Nanobody swaps against auxin-induced protein

The target is auxin-induced protein from Glycine subgen. Soja: MDEDAPPQKRLKAPEVAIKVQMQGIAVVRAVNLTTLDGYDQLVDELEKMFDIKGQLQNKNKWVVLYADDDGDTILVGDEPWPEFCQVVRRILICSSQAVHY

The starting binder is a nanobody, numbered sequentially along its chain: QVQLVESGGGVVQAGGSLRLSCAASGSDFITLLTAWYRQAPGNVRRLVAAILGSGRPVNYEDSVRGRFTISRDNAENTVSLQMNSLKPEDTAIYYCNVISLDRDTEQIPSSWGQGTQVTVSS

Predicted starting complex, target first:
Amino acid sequence: MDEDAPPQKRLKAPEVAIKVQMQGIAVVRAVNLTTLDGYDQLVDELEKMFDIKGQLQNKNKWVVLYADDDGDTILVGDEPWPEFCQVVRRILICSSQAVHY
Amino acid sequence: QVQLVESGGGVVQAGGSLRLSCAASGSDFITLLTAWYRQAPGNVRRLVAAILGSGRPVNYEDSVRGRFTISRDNAENTVSLQMNSLKPEDTAIYYCNVISLDRDTEQIPSSWGQGTQVTVSS
């Protein structure tokens, strides 16, 4: 049925989908980074995904972290976008007033 | 569930030093963020310092900057607050707060310690 592909190639984009978890929300979601052009678009997508428009810009309430292959958690936004896209394995959105710009 | 044990509080003269520790324990979790808060008598609990699970400090209250150092020690799951040049206005109950990822449930709980008293006498 879907044999348009000699299945030796990966023809689907789900391998680039990055798991996204938000504190207090049981449903885990995913974002496709290959359709995004940078952190501004990522923030927009995350806000849409969880229906929190405008709230992730408020760094006094939210911190956005990512986990890499080693399980280390790092603040999203400090490295160039292409390098982030290569190392990110999941995105974590936490409610905290502890992080200040 | 993550359990927190705070230690290191006490009484010290102005200009002295104390080191607070917050040890987190529990099964199968990843620490995302640890913060120290303090509450002076008659006041609300206020942020003092915060550190990511990676060991990167991400915040200091202005009044403690340069005097206090938050660090994650080489042993996992323990965060320290080194408090130097202590002043009477640093007198407060200090609380540890940990935000973690539970690997089994994939929930992100927030846990608080019991608090430890710091008293700075002139």
């Amino acid at each position: 049925m879907d044999e348009d592909a000699p299945p030796q190639k990966r023809l689907k984009a789900p391998e680039v989908a990055i798991k996204v978890q938000m504190q207090g929300i049981a449903v885990v979601r995913a974002v496709n980074l290959t359709t995004l052009d940078g952190y501004d678009q990522l923030v927009d997508e995350l806000e849409k995904m969880f229906d929190i428009k405008g709230q992730l810009q408020n760094k006094n309430k939210w911190v956005v972290l990512y986990a890499d292959d080693d399980g280390d958690t790092i603040l999203v936004g400090d490295e160039p976008w292409p390098e982030f896209c290569q190392v990110v394995r999941r995105i974590l959105i936490c409610s905290s007033q502890a992080v200040h710009y | 569930q993550v359990q927190l044990v705070e230690s290191g509080g006490g009484v010290v003269q102005a200009g002295g030093s104390l080191r607070l520790s917050c040890a987190a324990s529990g099964s199968d979790f990843i620490t995302l963020l640890t913060a120290w808060y303090r509450q002076a008598p008659g006041n609300v609990r206020r942020l003092v310092a915060a550190i990511l699970g990676s060991g990167r400090p991400v915040n200091y209250e202005d009044s403690v900057r340069g005097r206090f150092t938050i660090s994650r020690d080489n042993a996992e799951n323990t965060v320290s607050l080194q408090m130097n040049s202590l002043k009477p206005e640093d007198t407060a109950i200090y609380y540890c707060n940990v935000i973690s990822l539970d690997r089994d449930t994939e929930q992100i709980p927030s846990s608080w310690g019991q608090g430890t008293q710091v008293t700075v006498s002139s």

All structures and binding changes here are computer predictions, not laboratory measurements.

Q: Would I108→W in the binder's CDR3 strengthen its predicted grip?

A: No, the predicted grip is far weaker. I108 lies against target Q21, M22 and Q23 and makes a backbone hydrogen bond to Q23. The tryptophan mutant has no reliable placement, so its contacts cannot explain the drop. The starting sequence remains the working design.

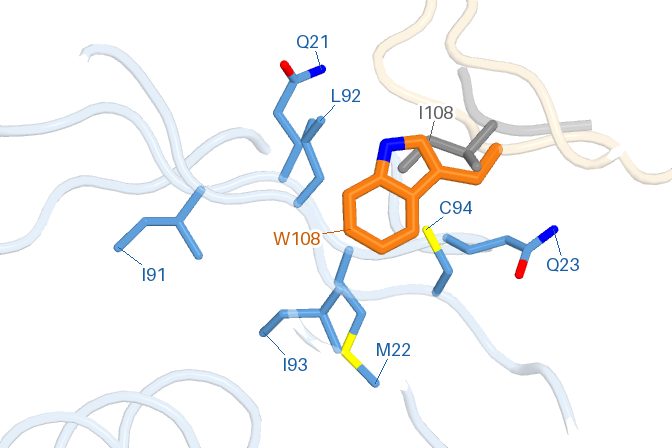
I108→W overlaid on the earlier pose near target Q21, M22 and Q23, with the old side chain gray, the new orange and target residues blue. The close-ups each come from a single predicted structure, whose polar contacts are dashed; the text follows the consensus of the predictions, so the two can differ.

Q: What does E106→D in CDR3 do to predicted binding?

A: It is essentially unaltered. The shorter acid keeps the salt bridge to target K19 and backbone hydrogen bond to Q21, and also pairs with R90. Either acid seems to suit this basic patch, and E106 stays.

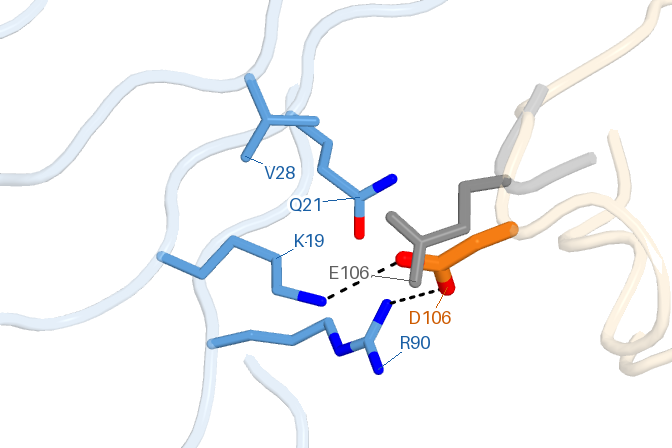
E106→D beside target K19, Q21 and R90.

Q: Does L32→I in CDR1 weaken or strengthen modelled binding?

A: It greatly strengthens it in the model. Isoleucine retains leucine's packing on target T73 and L92, reaches C94, and adds a backbone hydrogen bond to T73. Binder T31 and S54 gain backbone bonds to target T73, and binder V58 to target H100, although binder I99 leaves target C94. Branching nearer the backbone may seat the loops better against this strand. The working design takes I32.

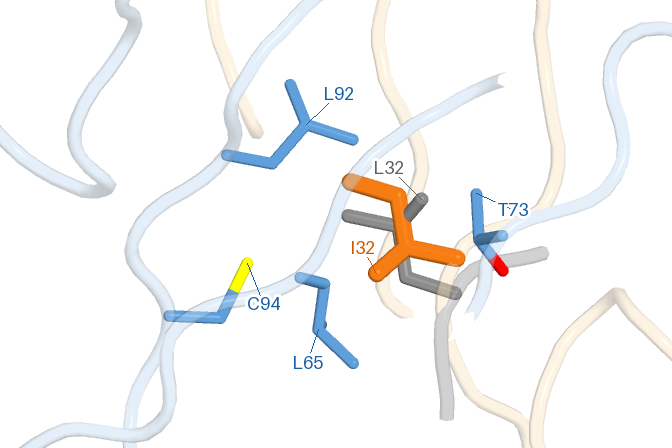
L32→I among target L65, T73, L92 and C94.

Q: Can T31→A with I108→W out-bind the working design in the prediction?

A: No, it is predicted to fall far short. Binder T31 has a backbone bond to target T73, and I108 touches target Q21 through Q23 and C94. The mutant cannot be placed with confidence, leaving no contacts to compare. Neither swap is kept.

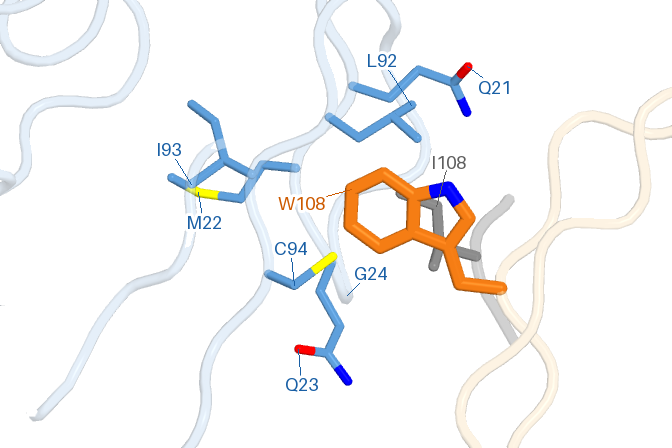
I108→W near target Q21, M22, Q23 and C94.

Q: Would L33→I with I108→W tighten the modelled hold?

A: No, the modelled hold loosens sharply, and both are dropped. Binder L33 rests on target V99 beforehand, but the mutant's position is uncertain. Tryptophan is common to the unplaced mutants so far, suggesting it is poorly accommodated in these sequences.

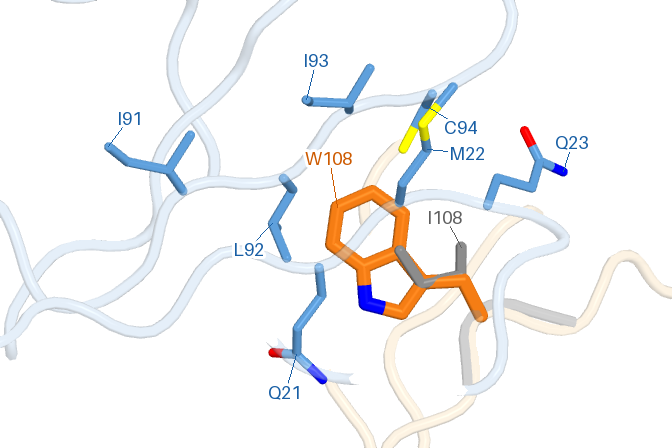
I108→W overlaid on the earlier pose near target Q21, Q23 and L92.

Q: What is the expected consequence of T31→A with L33→I, both in CDR1?

A: Enhanced binding is expected. A31 preserves the backbone bond to target T73, which needs no threonine side chain. I33 trades packing on target V99 for light contact with V63, C94, S95, A98 and V99. Binder I30 gains target G71 and binder I32 gains target L65, while binder L101 leaves target Q21. The loop may settle better, though neither swap can be credited alone. Both join the working design.

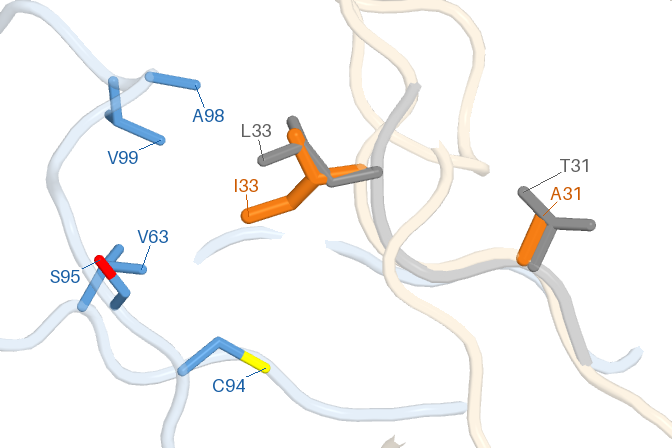
L33→I and T31→A, with target V63, C94, S95, A98 and V99.

Q: Do R103→L and I108→W in CDR3 weaken or strengthen predicted binding?

A: They weaken predicted binding. L103 removes a positive charge near target R90 but only grazes it, and W108 adds target L92 to isoleucine's contacts. Binder R56 gains target L75, and binder L101 regains target Q21. However, binder I32 loses target L65 and C94, and binder E106 loses its backbone bond to target Q21. These losses may matter, but the cause is unclear. The pair is set aside.

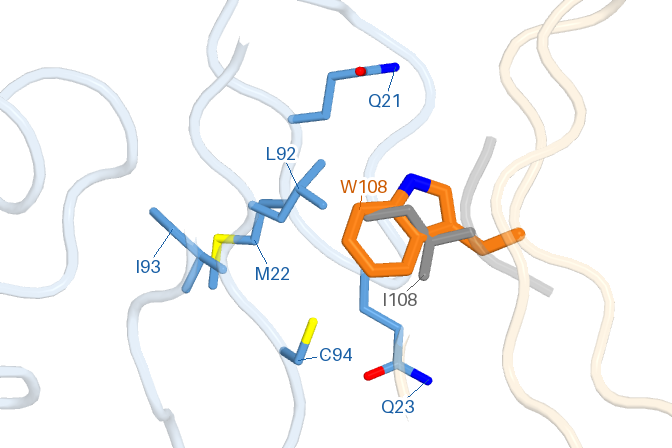
I108→W beside target Q21, M22, Q23, L92 and C94.

Q: Can R56→M, V58→T and N59→G in CDR2 beat the working design's computed binding?

A: No, computed binding falls a long way. M56 cannot form arginine's salt bridge to target D78. T58 still touches target V99 but loses the backbone pairing with H100. G59 gives up asparagine's hydrogen bond to target A98 and its packing on A98 and H100. Removing these polar anchors together probably explains the drop, and none of the swaps stays.

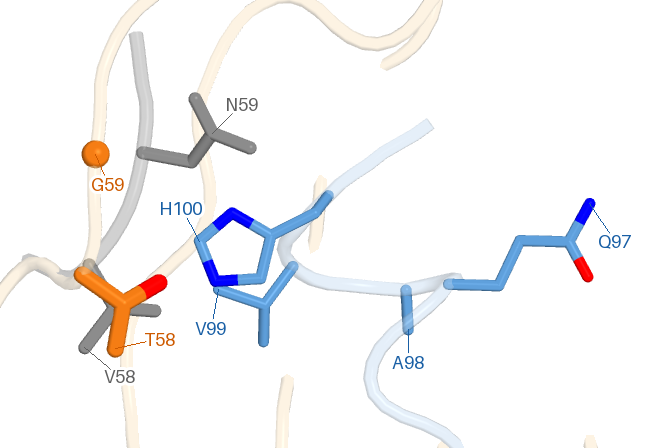
V58→T and N59→G beside target A98, V99 and H100.

Q: Would L101→V with I108→W in CDR3 strengthen the predicted grip?

A: No, the predicted grip is much weaker, and the binder sits differently. The shorter V101 loses leucine's contact with target R90. W108 leaves target M22, Q23 and C94 for A67, R90 and L92, with a backbone bond to Q21. Leucine's reach may help position the loop. The working design is unchanged.

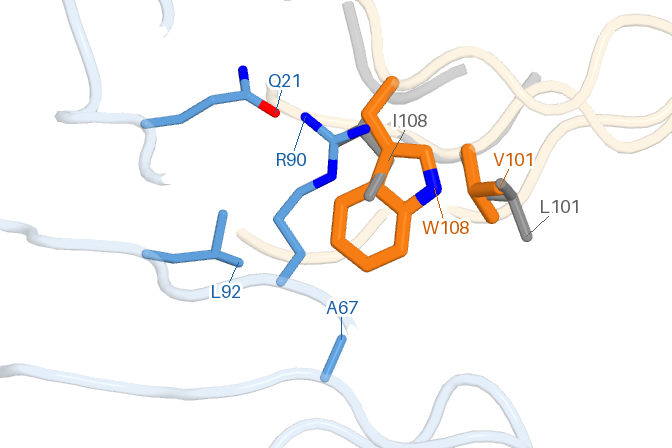
I108→W and L101→V near target Q21, A67, R90 and L92, with the old binder overlaid on the new pose.

Q: How does modelled binding respond to R103→L, I108→W and P109→Y in CDR3?

A: Modelled binding improves. L103 again removes the like charge near target R90, and W108 spreads across target Q21, M22, Q23, L92 and C94. Other gains and losses repeat those of the R103→L, I108→W mutant, except that binder I33 now meets target L65. Adding P109→Y therefore makes the difference, yet neither proline nor tyrosine holds a lasting target contact. Replacing the rigid proline may let the loop accommodate tryptophan. All three enter the working design.

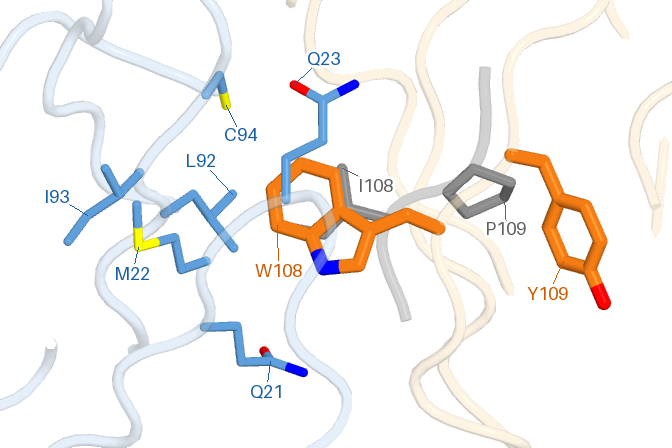
I108→W and P109→Y, with target Q21, M22, Q23, L92 and C94.

Q: Do S54→N and V58→I in CDR2 weaken or strengthen the expected hold?

A: They are expected to weaken it. N54 keeps the backbone pairing with target T73 and touches T73 and I74, but loses serine's side-chain bond to T73's backbone. I58 stays on target V99 without pairing with H100, and binder N59 loses its bond to target A98. Added packing apparently cannot replace these hydrogen bonds, so both swaps are discarded.

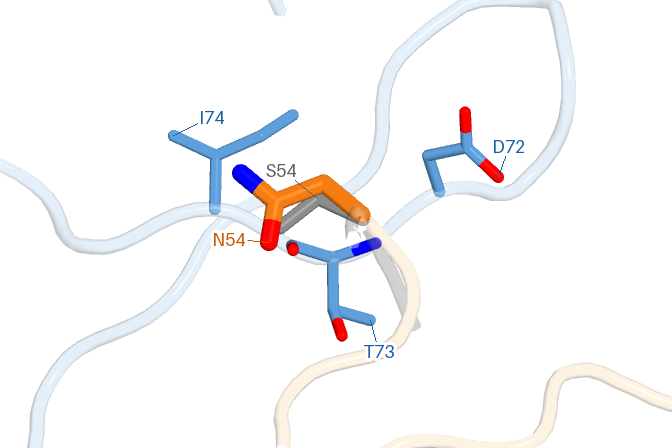
S54→N beside target D72, T73 and I74.

Q: Can L52→W with S54→H in CDR2 out-bind the working design in the model?

A: No, its modelled binding is far lower, and the binder shifts. W52 leaves leucine's hydrophobic seat on target L65, I74 and L75 for V63, S95 and S96. H54 touches target D72 and keeps backbone bonding to T73, but binder I32 loses T73 altogether. The rings may be too large here, and neither is kept.

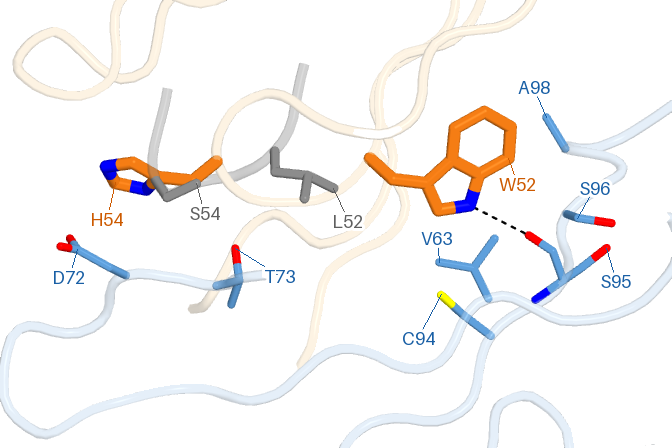
L52→W and S54→H among target V63, D72, T73, S95 and S96.

Q: Would L101→Q in CDR3 strengthen the computed grip?

A: No, the computed grip is far weaker. Glutamine hydrogen-bonds to target Q21 but gives up leucine's packing on Q21 and R90. Those polar residues have carbon-rich stems, which seem to favor a nonpolar partner with enough reach. L101 stays.

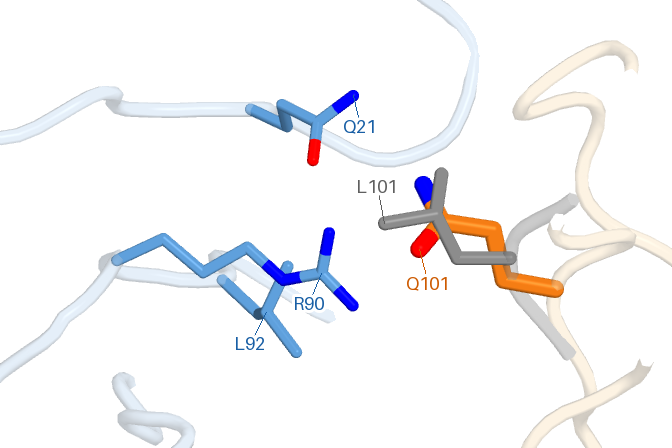
L101→Q near target Q21, R90 and L92.

Q: What do L52→H, R56→K and L101→P mean for predicted binding?

A: Predicted binding is greatly reduced, with no dependable placement. The swaps replace the binder's leucines facing target L65, I74 and L75 and target Q21 and R90, plus its arginine paired with target D78. Lost nonpolar packing is a plausible cause, but no swap can be singled out. None is carried forward.

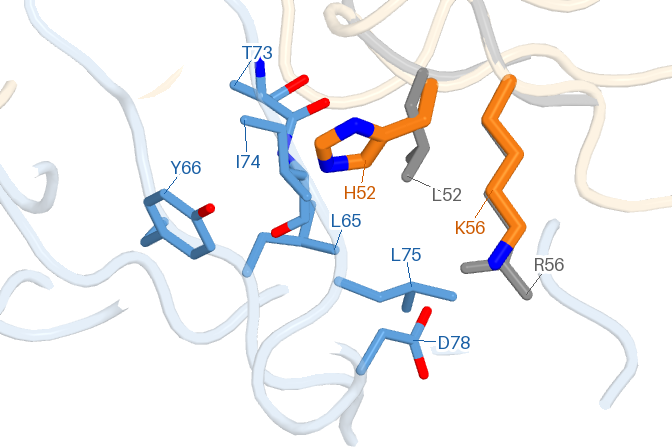
L52→H and R56→K overlaid on the earlier pose near target L65, I74, L75 and D78.

Q: Do L52→Q, G53→K and R56→K in CDR2 weaken or strengthen modelled binding?

A: They greatly weaken modelled binding, and the mutant's position is unresolved. Glutamine may suit the hydrophobic patch poorly, while lysine could crowd the turn where binder G53 makes a backbone bond to target T73. K56 keeps its charge, but its effect is not isolated. All are dropped.

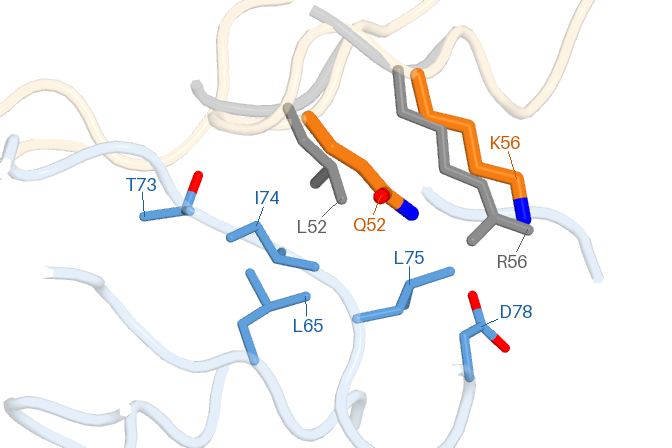
L52→Q and R56→K overlaid on the earlier pose near target L65, T73, L75 and D78.

Q: Can S54→P with N59→D in CDR2 surpass the working design's predicted binding?

A: No, it trails far behind in the prediction. Proline has neither a hydroxyl nor a backbone NH, and P54 touches target L65, T73 and I74 without serine's hydrogen bonds. D59 bonds to target H100 instead of A98, and binder I32 loses target T73. Disrupted bonding along that strand probably contributes. Neither swap stays.

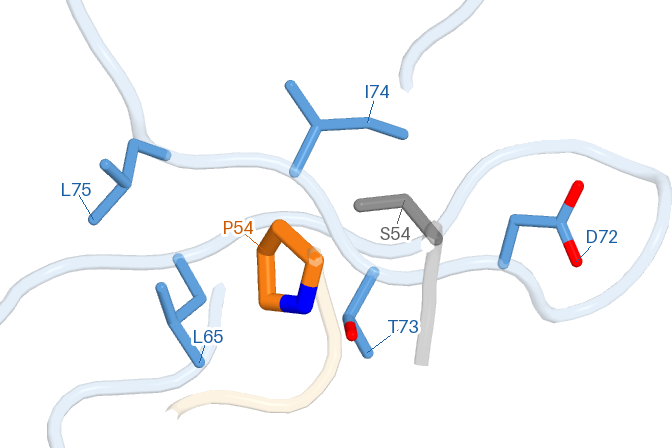
S54→P beside target L65, T73 and I74.

The best design carries T31→A, L32→I, L33→I, R103→L, I108→W and P109→Y, has a confidently modelled interface, and is predicted to bind far better than the start: QVQLVESGGGVVQAGGSLRLSCAASGSDFIAIITAWYRQAPGNVRRLVAAILGSGRPVNYEDSVRGRFTISRDNAENTVSLQMNSLKPEDTAIYYCNVISLDLDTEQWYSSWGQGTQVTVSS

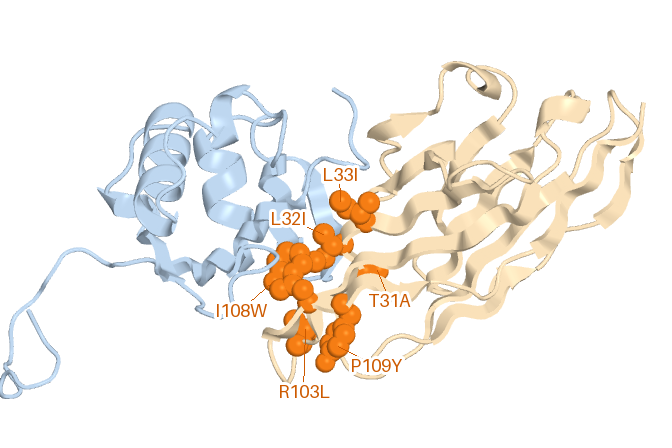
The final complex, with the target pale blue, the binder pale orange and side chains changed from the start as orange spheres.

The predictions favor a binder that hydrogen-bonds to target T73 through I32, G53 and a small S54, and covers target L65, I74 and L75 with a medium aliphatic residue, L52. Isoleucine at binder position 32 gives the clearest individual gain. Binder R56 supplies a positive partner for target D78, while binder V58 and N59 hold target A98 through H100. In CDR3, the predictions favor leucine at 101 against target Q21 and R90, and an acid at 106 facing target K19. Tryptophan at 108 is favored only in the company of L103 and Y109.

The predictions argue against shortening binder L101 or making it polar, against combinations placing bulky or polar residues at 52, and against trading CDR2's hydrogen bonds for extra packing.